Interviewer: Which surface of the target does the binder cover?

Designer: A mostly helical patch of a bacterial Hpt domain-containing protein, where hydrophobic side chains lie beside acidic ones. All structures and outcomes here are computed, not measured.

Interviewer: The target's sequence is MDLKELGENLGLELDEFVEIVKLFVSTADSDIEKIKNAIWKKDAESASEAAHSLKGSAGNLGFMEMSDIALNAEKNASDNNLTGFEDVTKILTEKLNEVKSLLQKL

The binder, a nanobody, starts as EVQLVESGGGLVQAGGSLRLSCAASGSISRILIVGWYRQAPGKQRVVVASIFVAGKIDYSNSVKGRFTISRDNAKNTVYLQMNSLKPEDTAVYYCWLFASGSGEYWGQGTQVTVSS

Structure prediction before any mutation:
């Protein structure tokens, strides 16, 4: 994963892209926490809404693996199915930590 | 300096429509994201719709199919067309943008009230 290349695909300089990646990290952390809380409360609607938000923001930046995982989570939550969501949040957190690590190398 | 001015709010009956406008004035660096948030009484401010720099549009699930965000680059203005309004859409609506090197800007908000 190359932040400069992802930024170039959007017509952005690296410093511009890094600004919105930092904003994304903050919002993605919040969305993952909302999904975790929704699992505990068995609130599929809240899980679907948070997954929808994460899918959109990750997809906009070109983090397609996160976006695809979030899309599948959104679909399952829309069907009132939270099976396996603890594993989903763990995987999403790992992917987000990879993005955080890329920011630290800058 | 940058100012965001919302307009178009007001009182409307359920099932009605409103069109919000947000005009950005001043010297603005490149706009990377622009959108609308809303805050209902006693609740947190939440995103309604946004336009990303590549033109991709996102909506919250609660407004999808009823609201349309658009932008007029020549006028530096963003719009929110709100159709099939429901009482639960009652909120203060805020224009928001994120600009390169400058960060976030917020409008002062415009009240939308939907009566049953």
């Amino acid at each position: 994963m190359d932040l400069k290349e992802l930024g170039e695909n959007l017509g952005l300089e690296l410093d511009e892209f890094v600004e919105i990646v930092k904003l994304f990290v903050s919002t993605a952390d919040s969305d993952i926490e909302k999904i975790k809380n929704a699992i505990w409360k068995k609130d599929a609607e809240s899980a679907s809404e948070a997954a929808h938000s994460l899918k959109g923001s990750a997809g906009n930046l070109g983090f397609m693996e996160m976006s695809d995982i979030a899309l599948n989570a959104e679909k399952n939550a829309s069907d009132n199915n939270l099976t396996g969501f603890e594993d989903v949040t763990k995987i999403l957190t790992e992917k987000l930590n990879e993005v955080k690590s890329l920011l630290q190398k800058l | 300096e940058v100012q965001l001015v919302e307009s178009g709010g007001g009182l409307v009956q359920a099932g009605g429509s409103l069109r919000l406008s947000c005009a950005a004035s001043g010297s603005i660096s490149r706009i990377l994201i622009v959108g609308w948030y809303r805050q209902a009484p006693g609740k947190q401010r939440v995103v309604v719709a946004s336009i990303f720099v590549a033109g991709k549009i996102d909506y919250s699930n609660s407004v999808k199919g009823r609201f349309t965000i658009s932008r007029d680059n020549a006028k530096n203005t963003v719009y929110l067309q709100m159709n099939s309004l429901k009482p639960e859409d009652t909120a203060v609506y805020y224009c928001w943008l994120f600009a390169s090197g400058s960060g976030e800007y917020w409008g002062q908000g415009t009240q939308v009230t939907v009566s049953s």

Numbering is sequential along each chain, not by antibody convention. The binder's Lys56 rests on target Asn60, and its Phe98 on target Glu19, Ile20 and Leu23. Does Lys56→Asn/Phe98→Trp weaken or strengthen the association?

Designer: Strengthens it, by prediction, making this variant the current lead. Asn56 hydrogen-bonds to Asn60. Trp98 keeps Leu23 and bonds to Glu19, which binder Ser100 releases. Either new bond could contribute.

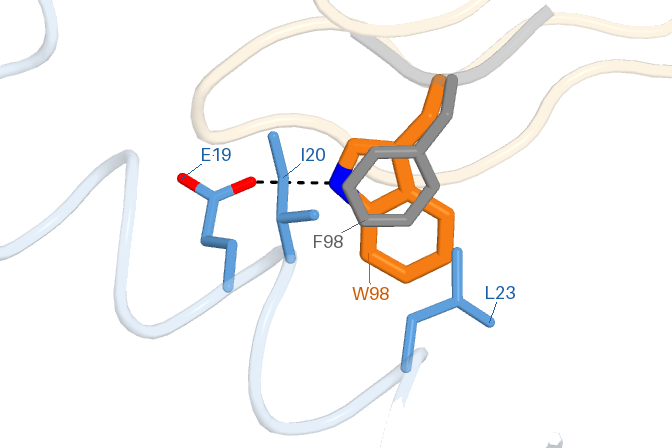
Phe98→Trp, with the old side chain gray, the new one orange, and target Glu19, Ile20 and Leu23 blue. Here and below, any dashes link polar atoms that lie close in one sampled model; a bond that most other predictions lack is treated as absent in the text.

Interviewer: In CDR2, Ala54 grazes target Leu10. Is Ala54→Gly harmful or helpful?

Designer: Helpful, the prediction suggests, so it carries forward. Gly54 has no stable target contact, so contacts don't explain the gain.

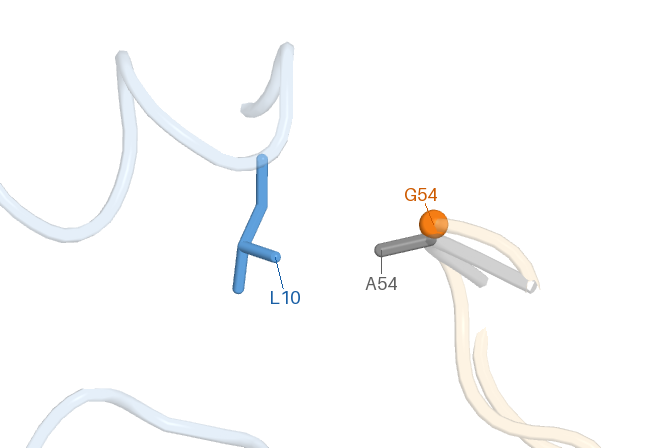
Ala54→Gly beside target Leu10.

Interviewer: Trp98, in CDR3, touches target Glu19 and Leu23. What does Trp98→His do to the strength of the complex?

Designer: Weakens it, as modelled, so tryptophan stays. Histidine keeps the Glu19 hydrogen bond but loses Leu23, suggesting that hydrophobic coverage matters here.

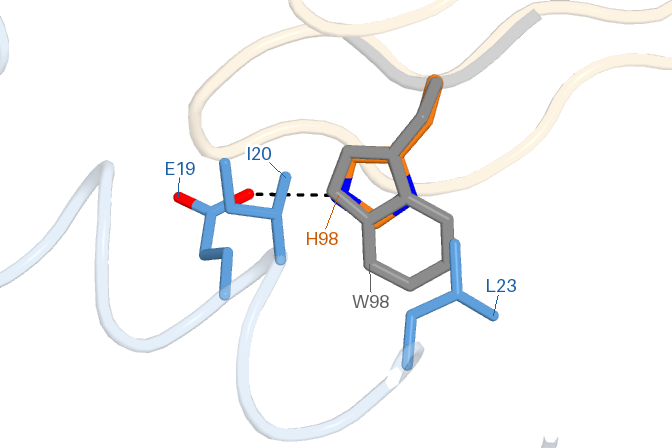
Trp98→His with target Glu19, Ile20 and Leu23.

Interviewer: In CDR1, Arg30 bonds to the target's Gly11 backbone and salt-bridges its Glu16, while binder Val53 touches target Leu12. Does Arg30→His/Val53→Asn weaken or strengthen binding?

Designer: Greatly weakens predicted binding, and both mutations are dropped. The binder sits differently, with His30 making no lasting contact and Asn53 brushing target Ile91, Glu94 and Lys95. Losing either original anchor could be responsible.

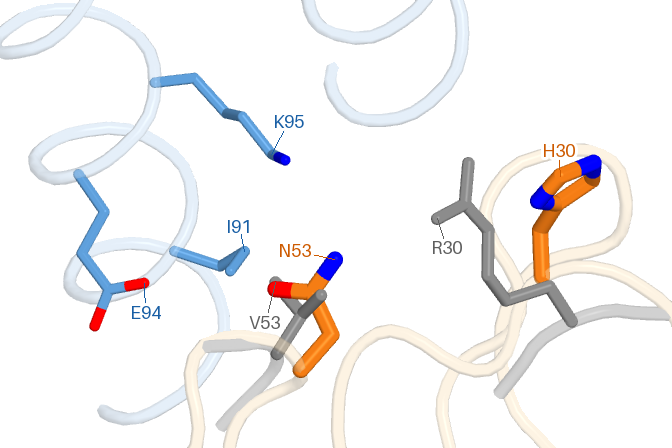
Arg30→His/Val53→Asn near target Ile91, Glu94 and Lys95, with the old binder overlaid on the new pose.

Interviewer: Ser100, in CDR3, lies against target Glu16 and hydrogen-bonds to it. Is Ser100→Arg harmful or helpful?

Designer: Very harmful, by prediction, so serine stays. Arginine forms salt bridges with target Asp15 and Glu16, which look favorable and leave the loss unexplained.

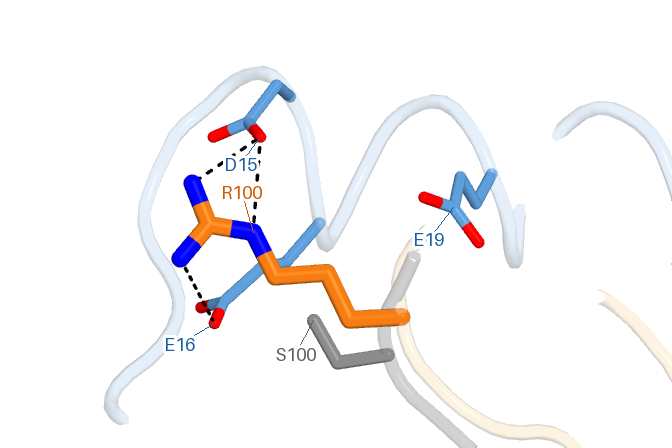
Ser100→Arg with target Asp15, Glu16 and Glu19.

Interviewer: Binder Leu32 touches target Ile20, and binder Tyr59 bonds through its backbone to target His52. What does Leu32→Lys/Tyr59→Leu do to the complex?

Designer: Weakens it sharply, as computed, and neither is kept. Lys32 reaches target Leu12 and Glu16, Leu59 disengages, and the pose shifts, bringing binder Lys43 to target Glu45 and Glu49. A charge may suit the Ile20 patch poorly, but the mutations aren't separated.

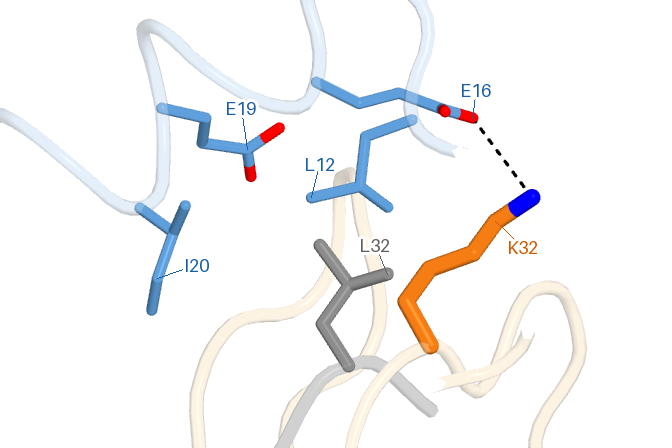
Leu32→Lys with target Leu12, Glu16, Glu19 and Ile20.

Interviewer: With Val53 on target Leu12 and Ser100 on target Glu16, does Val53→Trp/Ser100→Asn weaken or strengthen the association?

Designer: Weakens it greatly in the prediction, so the current lead stands. Trp53 spreads over target Leu12, Ile20 and Leu61 and bonds to the Leu10 backbone, while Asn100 bonds to target Asp15. Binder Phe52 loses Ile20 and Leu61, so crowding is plausible, though either mutation could contribute.

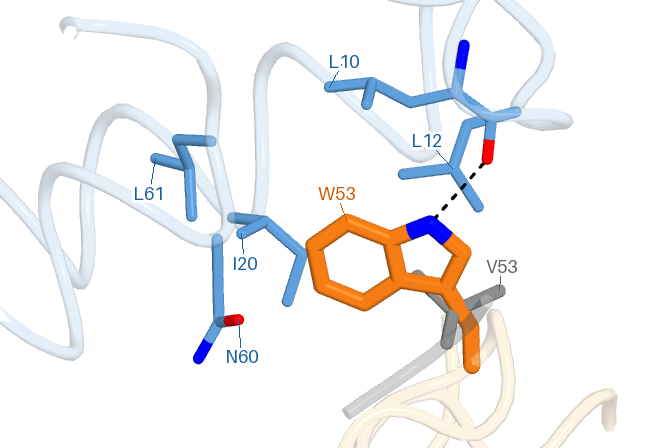
Val53→Trp with target Leu10, Leu12, Ile20 and Leu61.

Interviewer: Phe52, in CDR2, nestles against target Ile20, Asn60 and Leu61. Is Phe52→Asn harmful or helpful?

Designer: Harmful, as modelled, and it is discarded. Asn52 retains only Asn60, probably being too small and polar for the hydrophobic residues.

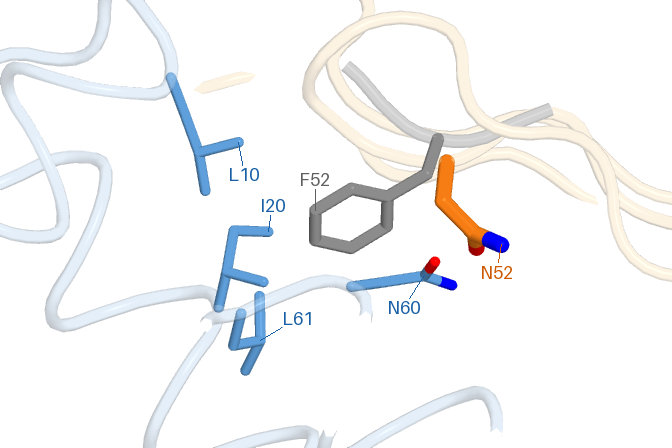
Phe52→Asn with target Ile20, Asn60 and Leu61.

Interviewer: From those same contacts, what does Phe52→Tyr do to the complex's strength?

Designer: Lowers its predicted strength, so phenylalanine stays. Tyrosine keeps target Asn60 and Leu61 but loses Ile20, and binder Asn56 loses its hydrogen bond. The added hydroxyl may fit poorly.

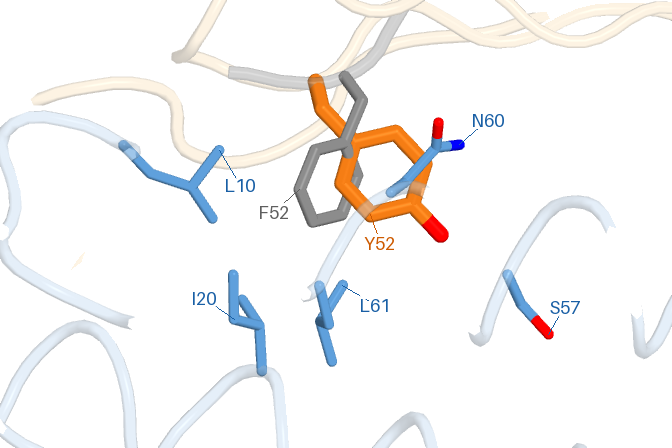
Phe52→Tyr with target Ile20, Ser57, Asn60 and Leu61.

Interviewer: Trp98 bonds to target Glu19 and covers Leu23. Does the reversion Trp98→Phe weaken or strengthen binding?

Designer: Does neither, by prediction, and Trp98 remains. Phenylalanine contacts target Glu19, Ile20 and Leu23, while binder Ser100 regains its Glu19 bond. Either ring seems adequate, which hints that Asn56 matters more in the earlier paired gain.

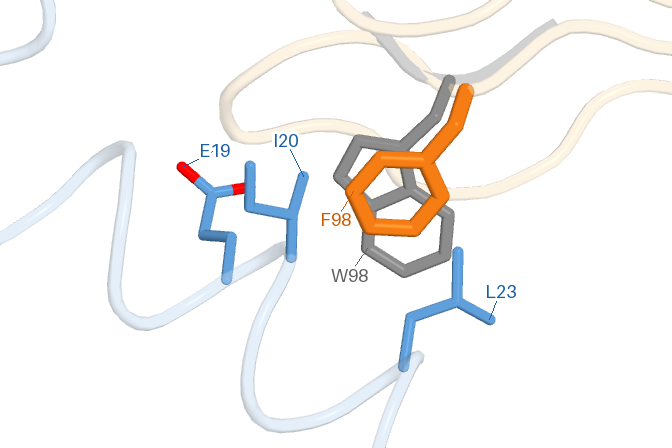
Trp98→Phe with target Glu19, Ile20 and Leu23.

Interviewer: Is Phe52→Leu, replacing the ring against target Ile20, Asn60 and Leu61, harmful or helpful?

Designer: Very harmful, as computed, and it isn't kept. Leucine holds only Ile20, suggesting that hydrophobicity without the ring's breadth is insufficient.

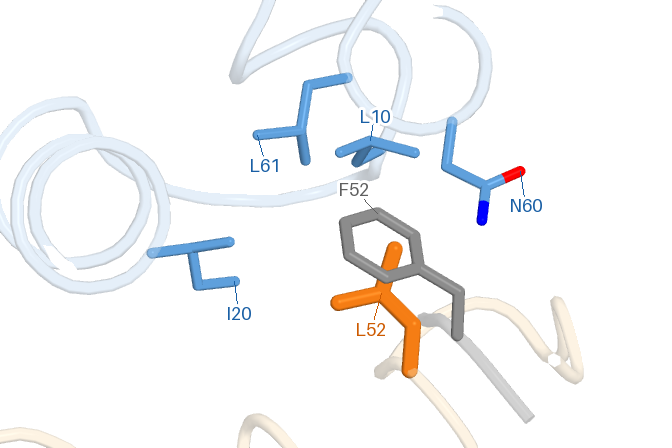
Phe52→Leu with target Ile20, Asn60 and Leu61.

Interviewer: Arg30 holds target Gly11 and Glu16. What does Arg30→Asn do to the complex?

Designer: Weakens it severely in the prediction, so arginine stays. The binder cannot be placed reliably. Asparagine presumably lacks the reach and charge for those contacts.

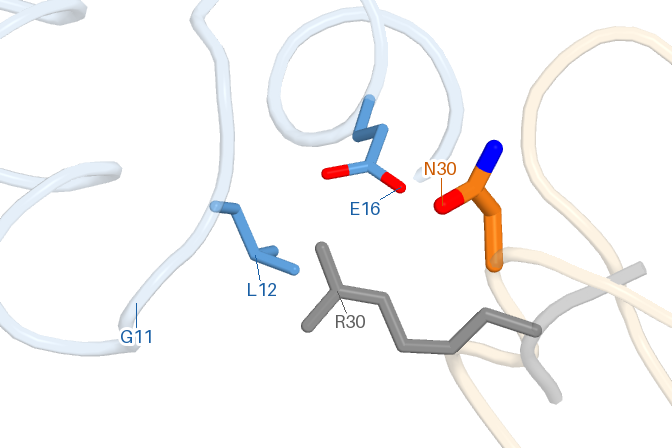
Arg30→Asn overlaid on the earlier pose, with target Gly11, Leu12 and Glu16.

Interviewer: Phe52 meets target Ile20, Asn60 and Leu61, while binder Ala99 skims target Glu19. Does Phe52→Leu/Ala99→Met weaken or strengthen the association?

Designer: Weakens it greatly, as modelled, and both are dropped. Leu52 touches target Leu10, Ile20 and Asn60 but misses Leu61, and Met99 still only skims Glu19. Leucine alone is already costly, so methionine's effect is unclear.

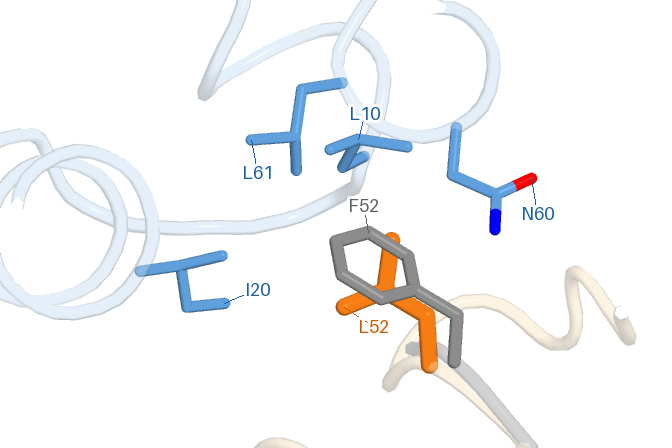
Phe52→Leu with target Leu10, Ile20, Asn60 and Leu61.

Interviewer: Given Ala99's faint contact with target Glu19, is Ala99→Ile harmful or helpful?

Designer: Very harmful, by prediction, so alanine stays. Ile99 hardly reaches Glu19 either, while binder Asp58 loses target Asn60 and binder Asn61 loses target His52. The branched bulk may disturb the binder's seating indirectly.

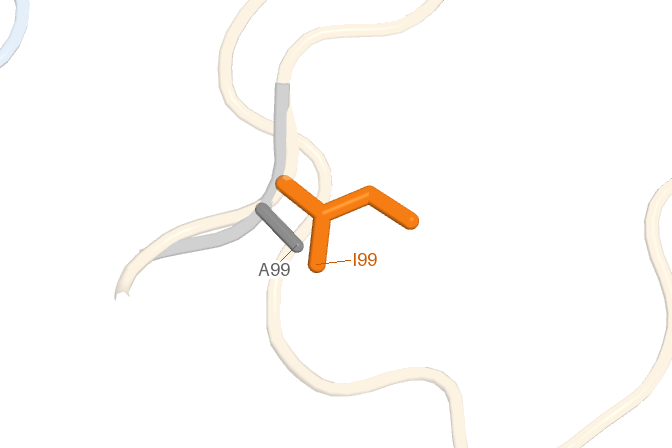
Ala99→Ile, with no target residue close enough to draw.

Interviewer: Val53 leans on target Leu12. What does Val53→Phe do to binding strength?

Designer: Cuts predicted strength sharply, so valine stays. Phe53 covers target Leu10, Leu12 and Ile20, but binder Phe52 loses target Ile20 and Leu61. As with tryptophan, a large ring here seems to displace its neighbor.

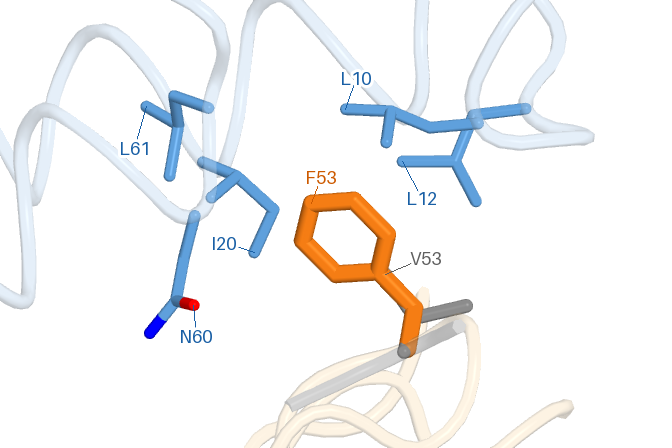
Val53→Phe with target Leu10, Leu12, Ile20 and Leu61.

Interviewer: Gly101, in CDR3, bonds through its backbone to target Glu19. Does Gly101→Arg weaken or strengthen the association?

Designer: Strengthens it, as computed, and this variant becomes the current lead. Arg101 keeps that bond and adds salt bridges to target Asp15 and Glu16. Binder Arg30 gives up its Glu16 bridge, and binder Asp58 switches from target Asn60 to His52. Matching the acidic helix with a positive charge probably helps from this position.

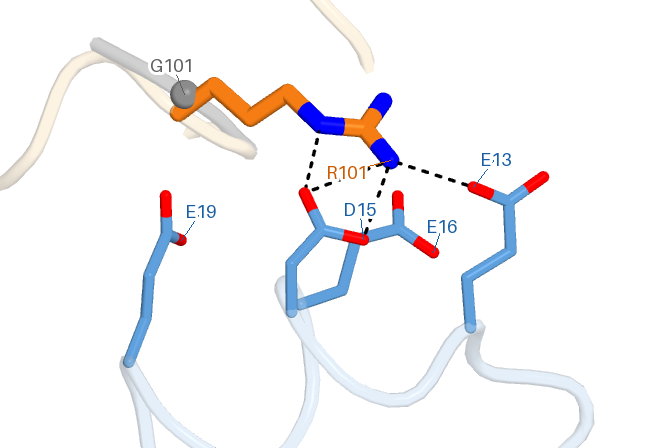
Gly101→Arg with target Glu13, Asp15, Glu16 and Glu19.

Interviewer: Arg101 now engages target Asp15, Glu16 and Glu19. Is Arg101→Ser harmful or helpful?

Designer: Very harmful in the prediction, so arginine stays. No trustworthy pose emerges. Lost charge may contribute, but uncharged glycine supports a pose, so that explanation is incomplete.

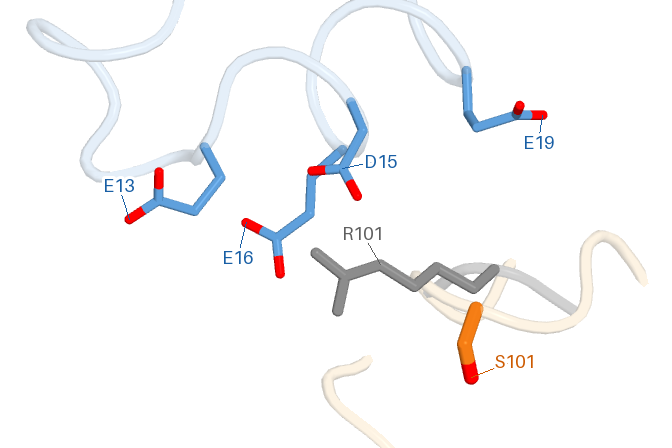
Arg101→Ser with target Glu13, Asp15, Glu16 and Glu19.

Interviewer: In the current lead, Phe52 touches target Leu10, Ile20, Asn60 and Leu61. What does Phe52→Leu do to this complex?

Designer: Weakens it, as modelled, and it is set aside. Leucine loses Leu61 while keeping the rest. Although binder Arg30 regains its salt bridge, the ring again seems the better fit.

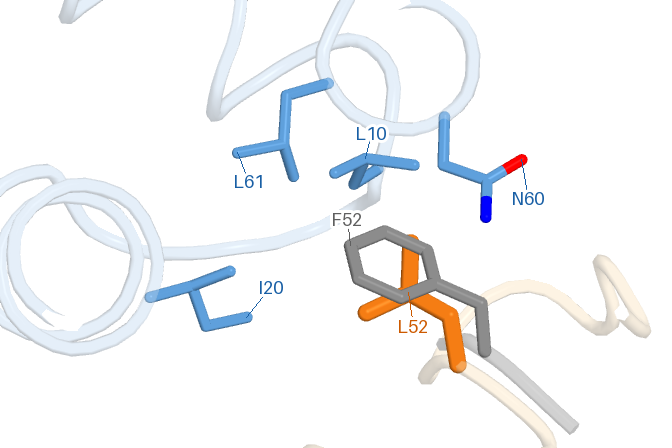
Phe52→Leu with target Leu10, Ile20, Asn60 and Leu61.

Interviewer: Which design is best overall?

Designer: The one carrying Ala54→Gly/Lys56→Asn/Phe98→Trp/Gly101→Arg, which is predicted to be far better than the start and has a confidently modelled interface. Its sequence is EVQLVESGGGLVQAGGSLRLSCAASGSISRILIVGWYRQAPGKQRVVVASIFVGGNIDYSNSVKGRFTISRDNAKNTVYLQMNSLKPEDTAVYYCWLWASRSGEYWGQGTQVTVSS

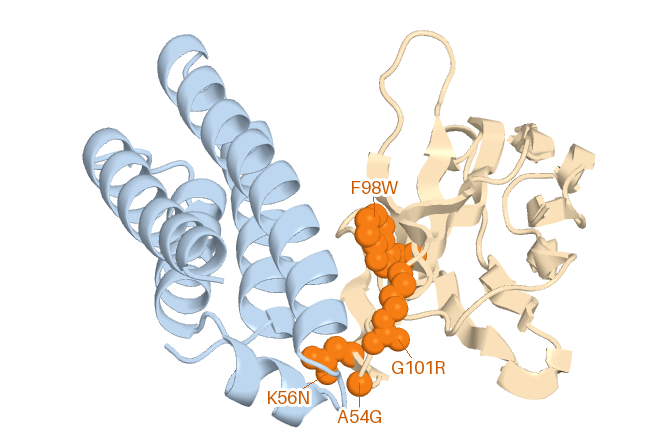
The final complex, with the target pale blue, the binder pale orange and side chains differing from the start as orange spheres.

Interviewer: What does this target want from a binder?

Designer: The predictions favor a hydrophobic center with polar edges. Binder Phe52 covers target Leu10, Ile20 and Leu61, with a compact Val53 and Gly54 beside it. Binder Leu32 and Ile33 also meet Ile20, while binder Trp96 and either tryptophan or phenylalanine at 98 cover target Leu23.

At the edges, they favor binder Arg30 reaching the target's Gly11 backbone, binder Asn56 bonding to target Asn60, and binder Ser100 and Arg101 facing the acidic helix.

They disfavor smaller or more polar replacements for Phe52, large rings at 53, histidine at 98, isoleucine at 99, asparagine at 30 and serine at 101. Charge also needs placing, since arginine reaches the same acidic residues from binder positions 100 and 101 but is favored only at 101.